# Side-chain replacements in a minibinder against peptide deformylase

Peptide deformylase is the metalloenzyme that removes the formyl group from the N-terminal methionine of newly made bacterial proteins. The site considered here comprises a cleft bordered by loops, strands and a helix, together with a neighbouring helical surface. All structures and binding effects are computational predictions, not measurements.

Target sequence: MAIRTILTAPDPRLKKKSRPVGSVDAEVRRLMDDMLETMYEAPGIGLAAPQLGELKRVIVLDIDREDVKTGPLFMANPEIVEASDEDATYEEGCLSVPEHYSDVVRPAKVTVRYLDRDGETKELVCEGLLATCVQHEIDHLDGILFIDHISSLKRNMILRKLLKARKEAERDEAEGKPAKPKTKPKETAAV

Starting binder (87 residues): MTAEGRYAAMRALRRIRELRLSPEERAMIAVRLAAEGEEVDVEALRRAFGAYLPDEDLSVYSDEDLLRMHNIIAEYLKQAATGRYKI

Folding the sequences together gives this model.
Amino acid sequence: MAIRTILTAPDPRLKKKSRPVGSVDAEVRRLMDDMLETMYEAPGIGLAAPQLGELKRVIVLDIDREDVKTGPLFMANPEIVEASDEDATYEEGCLSVPEHYSDVVRPAKVTVRYLDRDGETKELVCEGLLATCVQHEIDHLDGILFIDHISSLKRNMILRKLLKARKEAERDEAEGKPAKPKTKPKETAAV
Amino acid sequence: MTAEGRYAAMRALRRIRELRLSPEERAMIAVRLAAEGEEVDVEALRRAFGAYLPDEDLSVYSDEDLLRMHNIIAEYLKQAATGRYKI
């Protein structure tokens, strides 16, 4: 298992279609495990393989709220086979669109068909945050970001800010500026 | 951070997500977000993680591992408190 680098917009790989896997073999299971570890460390509650530069139709999720706790979900070749006429609005954020959130309208309920980590076909009826999350991750497999669902004005403003932030980060690294520490360790203690 | 330390942080985060934390416990973990640049008391973290995860052998974790676990959990609790998840 390994932590992998999460790609951020406007990286062009985030706009590419991912390909189905032929089976859930050892390589796909390693990818699934790496994705889950990377998602937890970020942290997030969902991740799609193209966010790691892997153009495979694989997603992971783990929703943990008082009203719903999924535990880790691994989905290969996920497909929405049913969607409600009713819509829901959620304020979405994404590990690949850092520091930006926007309301997105999606079907309130979906049924997803997928291969689990053991390669078994499953169907899951999703509603609430789970429905939003699974649709968000499946969009990534089609090269769609959540900002593609909002006004073009707001999307373009977000993309300009992300490009500016990337250029500033590249400049700071070239000048040798250190990354800001999150915490400082206490003095070294004898064990 | 070692590969073992990263897996331990992942397991600890899963366990902590299932816990109902008291307001005092939440305040202790989440204060990290407001106190940038301040030193974190690792011994207090070991005691807190021992209370949250009584079945985990915490002696296998370095101080750096515990600080990373704390930072991850604090950010997750911030997402949960604001409802602004990274999905």

In the starting model, the binder's first helix lies against target Glu37 and Tyr40, its fourth helix crosses target Pro43, and its C-terminal tail enters the cleft. Each design is made from and compared with the current lead, initially this binder. All replacements are in the binder.

## The contact helices and the tail

Design 1, Arg6Tyr/Ile72Arg/Gln79Tyr, is predicted to bind far less tightly than the current lead. In the lead, Arg6 rests on target Ile3, Ile72 covers target Glu41 and Pro43, and Gln79 hydrogen-bonds to that proline's backbone. The variant cannot be placed reliably, so its contacts are unknown and no single replacement can be blamed.

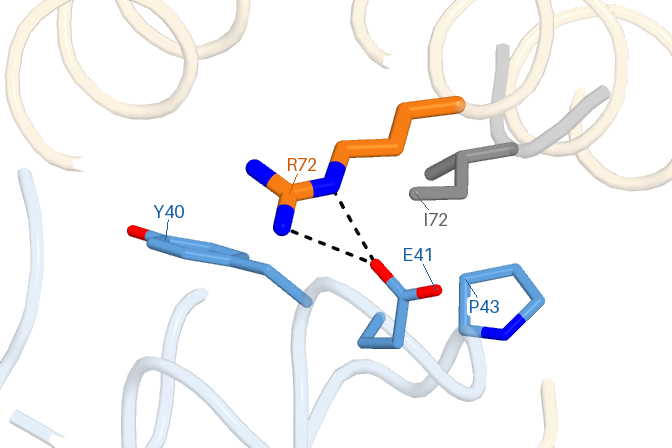
Ile72Arg near target Tyr40, Glu41 and Pro43, with the old side chain in gray, the new in orange and target residues in blue. These views use one predicted model apiece and draw its polar contacts as dashes; the text counts only contacts that most of the models share.

The computed effect of Gln79Tyr/Tyr85Val/Ile87Ser, design 2, is a large reduction in binding. The lead's Tyr85 lies against target Ile45, Arg65 and Leu129, while its Ile87 reaches target Ile45, Glu92, Cys133 and His136. No dependable binding mode emerges. Smaller side chains may underfill the cleft, although Gln79Tyr could also contribute.

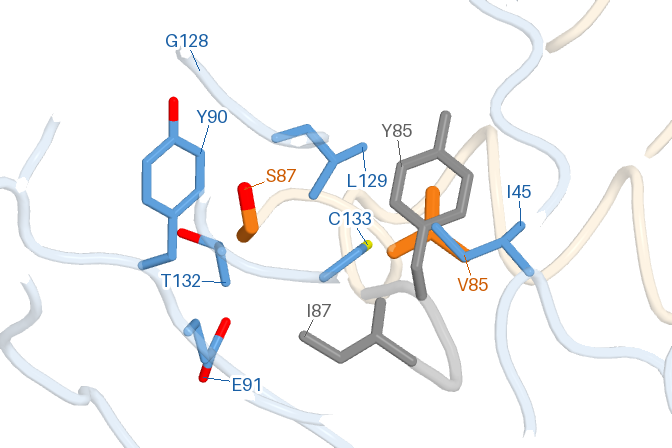
Ile87Ser and Tyr85Val, overlaid on the earlier design's pose, near target Ile45, Leu129 and Cys133.

Predicted binding improves with Ala3Arg/Ile87Phe, design 3, which becomes the current lead. Ala3 has no steady partner, whereas Arg3 meets target Met1 and Glu37. Phe87 keeps the isoleucine's contacts, including a backbone hydrogen bond to target Gly93, and adds target Leu129 and Thr132, suggesting that the ring fills the pocket more completely. The binder also shifts, and neither replacement can be credited alone.

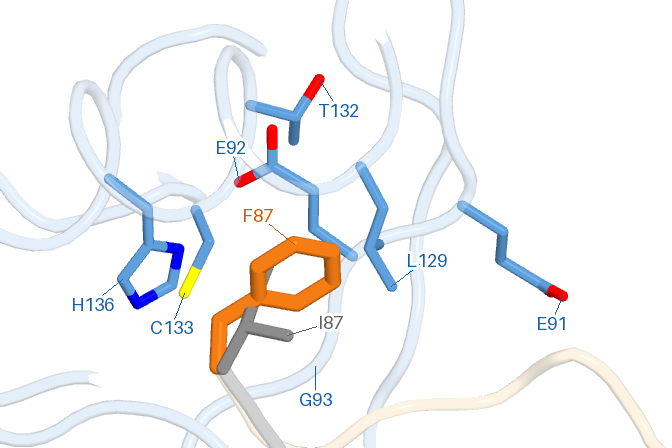
Ile87Phe among target Glu92, Gly93, Leu129, Thr132, Cys133 and His136.

For modelled binding, Tyr85Ala, design 4, is strongly detrimental. Alanine retains the contact with target Ile45 and the backbone bond to target Gly93, but loses the tyrosine's packing against target Arg65 and Leu129 and its hydrogen bond to that arginine. The binder moves, and its Gln79 releases target Pro43. A large side chain at position 85 probably helps to seat the tail.

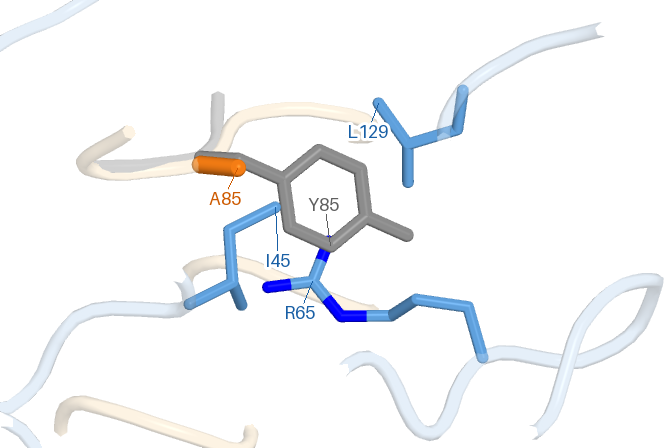
Tyr85Ala beside target Ile45, Arg65 and Leu129.

Design 5, Arg3Tyr/Arg84Val/Tyr85Phe, marks a large predicted regression from the current lead. The lead's Arg84 forms a salt bridge with target Glu91 and leans on target Tyr101. Valine cannot supply that charge pairing, which may explain the loss, but the variant's position is uncertain and the replacements are not separated.

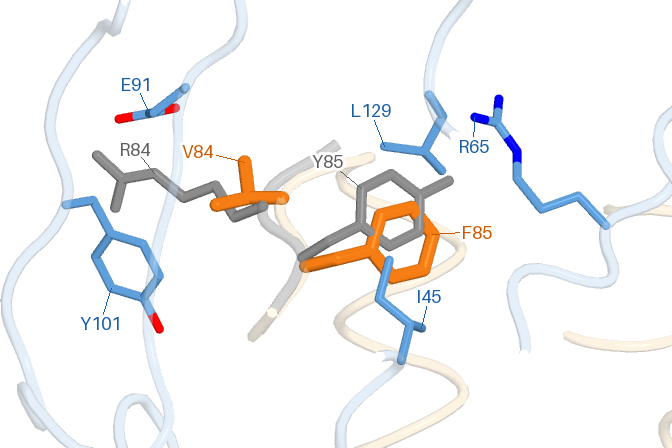
Tyr85Phe and Arg84Val with target Ile45, Arg65, Glu91, Tyr101 and Leu129.

Design 6, Arg6Tyr/Tyr85Phe/Lys86Arg, is expected to bind more tightly and becomes the current lead. Tyr6 exchanges salt bridges to target Glu37 and Glu41 for a hydrogen bond to the latter and packing against target Tyr40. Phe85 keeps the ring contacts without the hydrogen bond to target Arg65, so the hydroxyl appears dispensable. Arg86, like lysine, touches target Leu95, but adds hydrogen bonds to the backbone of target Ala42 and Pro43, a role suited to its guanidinium group. The individual contributions are unresolved.

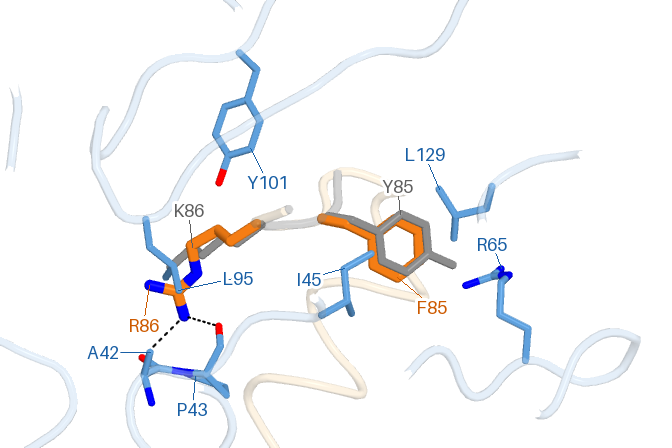
Lys86Arg and Tyr85Phe with target Ala42, Pro43, Ile45, Arg65, Leu95 and Leu129.

The predicted effect of Tyr76Trp/Phe87His, design 7, is a sharp reduction in binding. In the lead, Tyr76 lies on target Pro43 and Gly44 and hydrogen-bonds to the glycine backbone, while Phe87 fills the pocket. The variant yields no trustworthy complex. Tryptophan may crowd the target loop, or histidine may be too polar to replace the phenyl ring.

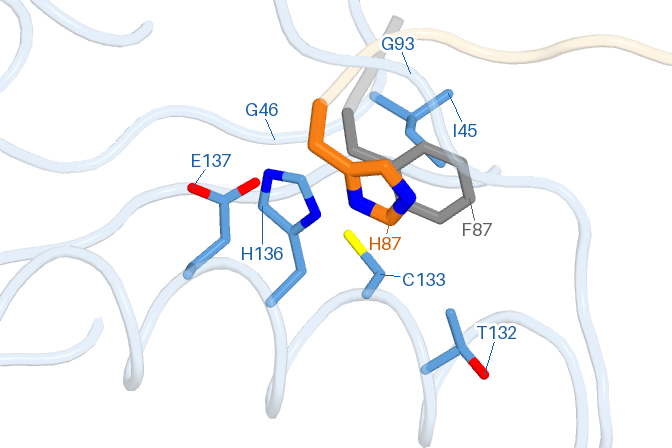
Phe87His among target Ile45, Thr132, Cys133, His136 and Glu137.

## The fourth helix and its surroundings

Computed binding worsens greatly with Asn71Phe/Ile72Val/Ala74Val, design 8. Phe71 gains a contact with target Pro43, Val72 loses the isoleucine's faint contact with target Glu41, and position 74 remains without a steady partner. The binder shifts, and its Arg3 loses packing against target Asp33 and Glu37 and a salt bridge to the aspartate. A local gain can evidently accompany losses elsewhere.

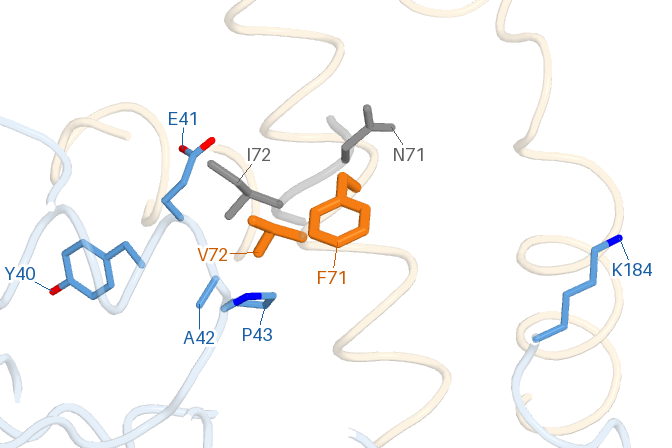
Asn71Phe and Ile72Val near target Tyr40, Glu41 and Pro43.

For predicted binding, Glu36Asp/Phe85Leu/Arg86Glu, design 9, is highly detrimental. The lead's Glu36 has no steady contact, so the tail is the likelier cause, although the variant has no reliable placement. Glutamate cannot donate the side-chain hydrogen bonds that Arg86 offers the target backbone, and leucine lacks the flat ring of Phe85.

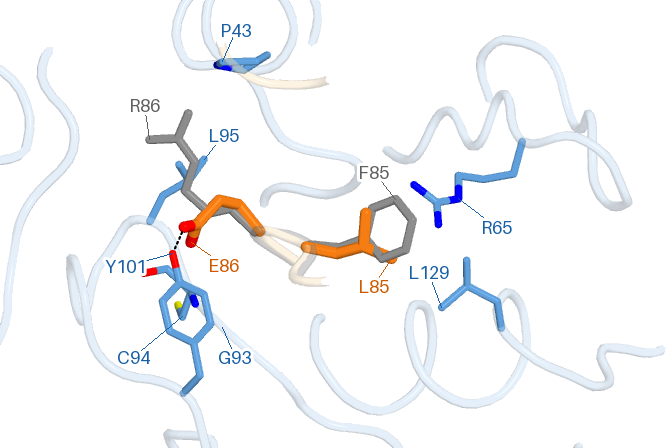
Arg86Glu and Phe85Leu with target Pro43, Arg65, Leu95 and Leu129.

Design 10, Glu75Arg/Phe85Leu, is a steep regression in computed binding. The lead's Glu75 rests against target Pro43, and its Phe85 against target Ile45, Arg65 and Leu129; the new contacts cannot be assigned. A further loss involving leucine fits an aromatic preference at position 85, though neither design isolates it.

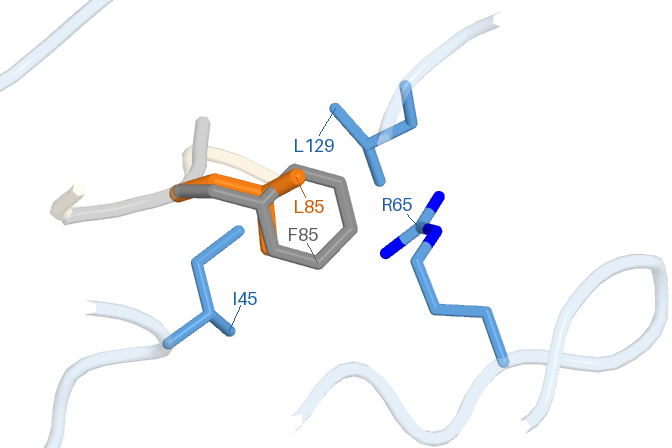
Phe85Leu beside target Ile45, Arg65 and Leu129.

Design 11, Arg20Asn/Leu67Asp/Glu75Asn, is modelled as binding much less tightly. Of the replaced residues, only Glu75 steadily touches the target in the lead, and the variant finds no convincing orientation. Aspartate and asparagine are relatively poor helix formers, so a destabilised fourth helix is one possible cause.

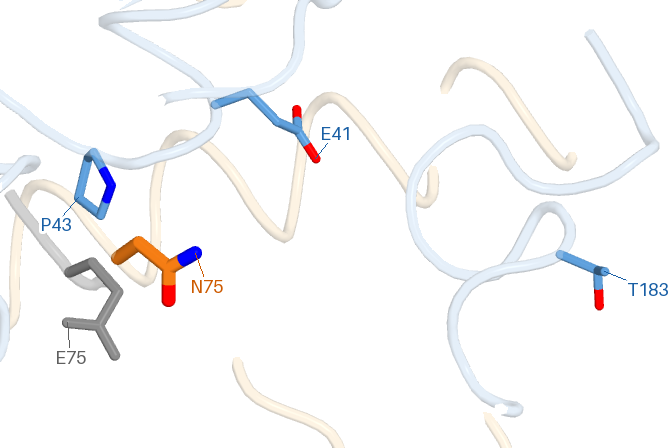
Glu75Asn near target Glu41, Pro43 and Thr183.

## The acidic patches and the cleft

The predicted effect of Arg3Gln, design 12, is about neutral, and the current lead stays. Arg3 forms salt bridges with target Asp33 and Glu37, whereas glutamine simply lies against target Met1 and Glu37. These charge pairs apparently add little that a neutral polar side chain cannot make up.

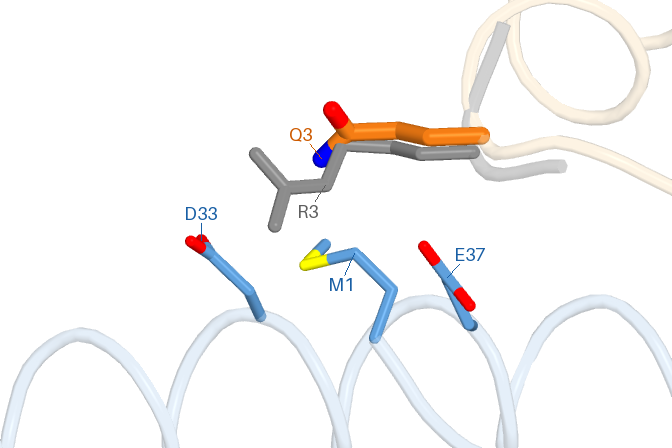
Arg3Gln with target Met1, Asp33 and Glu37.

Modelled binding improves with Ala80Glu, design 13, which becomes the current lead. Alanine only grazes target Arg65, and glutamate makes similarly marginal contact with target Asp64. The gain belongs to this replacement, but the contacts do not explain it.

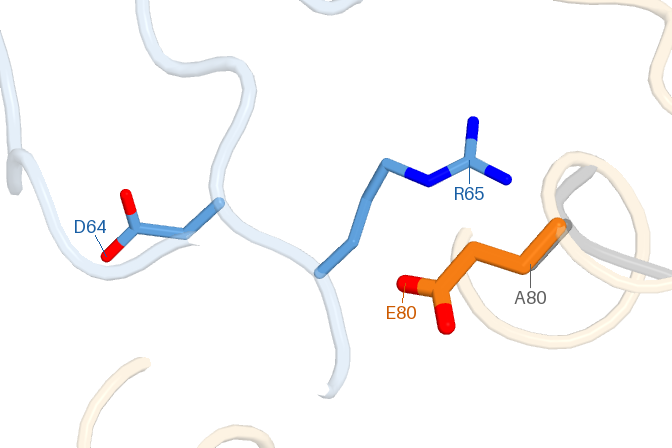
Ala80Glu beside target Asp64 and Arg65.

For computed binding, Arg3Ser/Tyr6Phe, design 14, is detrimental. Ser3 substitutes a hydrogen bond to target Glu37 for the arginine's salt bridges. Phe6 still touches target Ile3 and Glu41, but loses the hydrogen bond to the latter and the packing against target Glu37 and Tyr40. Since Arg3Gln is tolerated, lost packing may matter more than lost charge.

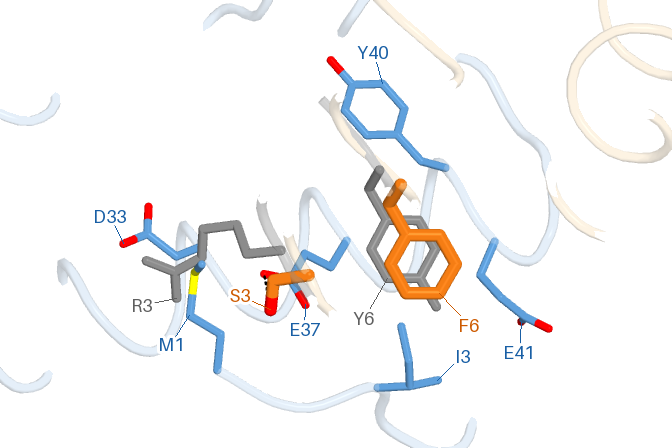
Tyr6Phe and Arg3Ser with target Ile3, Asp33, Glu37, Tyr40 and Glu41.

Design 15, Glu80Leu, represents a large predicted regression. The lead's Glu80 merely brushes target Asp64, yet the leucine variant cannot be positioned with confidence. A bulky hydrophobic group may suit this charged rim poorly, although so slight a contact offers little evidence.

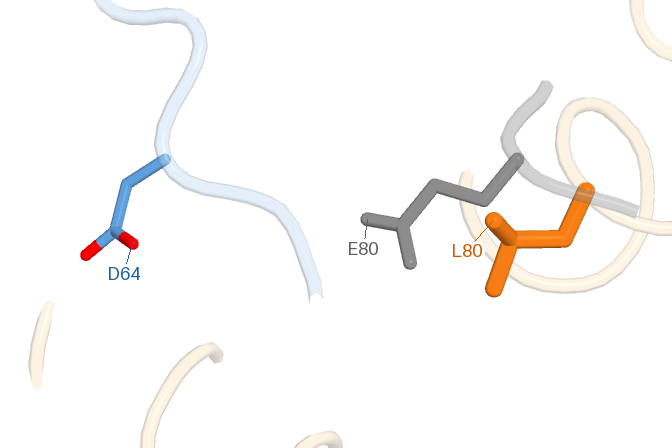
Glu80Leu beside target Asp64.

Design 16, Gly83Gln/Phe85Ile/Phe87Asp, is expected to bind far more weakly. In the lead, Gly83 skims target Glu91 and both phenylalanines contact target Leu129. The variant's arrangement is unresolved. Removing both rings and bringing a carboxylate to the pocket is probably costly, and replacing glycine may restrict the tail.

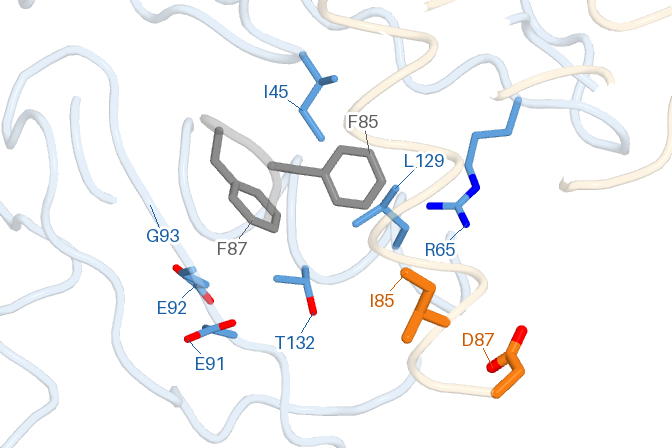
Phe87Asp and Phe85Ile, overlaid on the earlier design's pose, near target Ile45, Glu92, Leu129 and Thr132.

The computed effect of Tyr6Leu/Glu43Arg, design 17, is an improvement in binding, and both replacements are kept. Leu6 preserves packing against target Glu37, Tyr40 and Glu41, trades target Ile3 for Met1, and gives up the tyrosine's hydrogen bond. Nearby, binder Tyr7 gains a hydrogen bond to target Glu37, while binder Arg3 loses its salt bridge to target Asp33. Binder position 43 has no steady contact before or after, but an indirect contribution cannot be excluded.

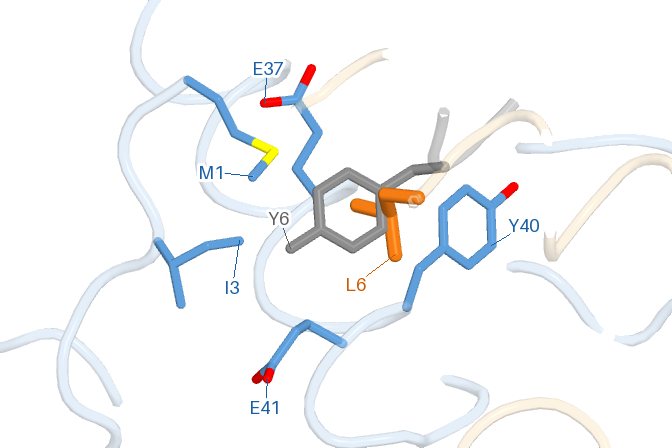
Tyr6Leu with target Met1, Ile3, Glu37, Tyr40 and Glu41.

## The interface as a whole

Design 17 is the best overall and is predicted to bind far better than the starting binder, from which it differs by Ala3Arg/Arg6Leu/Glu43Arg/Ala80Glu/Tyr85Phe/Lys86Arg/Ile87Phe.

Final binder: MTREGLYAAMRALRRIRELRLSPEERAMIAVRLAAEGEEVDVRALRRAFGAYLPDEDLSVYSDEDLLRMHNIIAEYLKQEATGRFRF

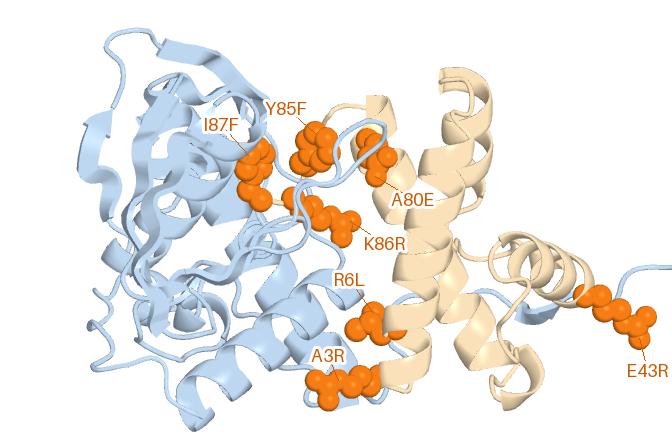
The final complex, with the target in pale blue, the binder in pale orange and side chains that differ from the start as orange spheres.

The predictions favour a tail that pairs its backbone with target Ile45 and Gly93 and carries aromatic rings into the cleft: Phe85 against target Ile45 and Leu129, and Phe87 against target Leu129, Thr132, Cys133 and His136. Arginines accompany the rings, with binder Arg84 pairing with target Glu91 and binder Arg86 bonding to the backbone of target Ala42.

On the first helix, the favoured designs place leucine or tyrosine at position 6 against target Glu37, Tyr40 and Glu41, while position 3 accepts arginine or glutamine. On the fourth, they retain Tyr76 and Gln79 as partners for the backbone of target Gly44 and Pro43, and carry glutamate at position 80.

The clearest choices to avoid are alanine at binder position 85 and leucine at 80. Less certainly, because the replacements come in combination, the predictions also disfavour branched aliphatic residues at 85, polar residues at 87, valine at 84, glutamate at 86, and remodelling of the fourth helix where it crosses target Pro43.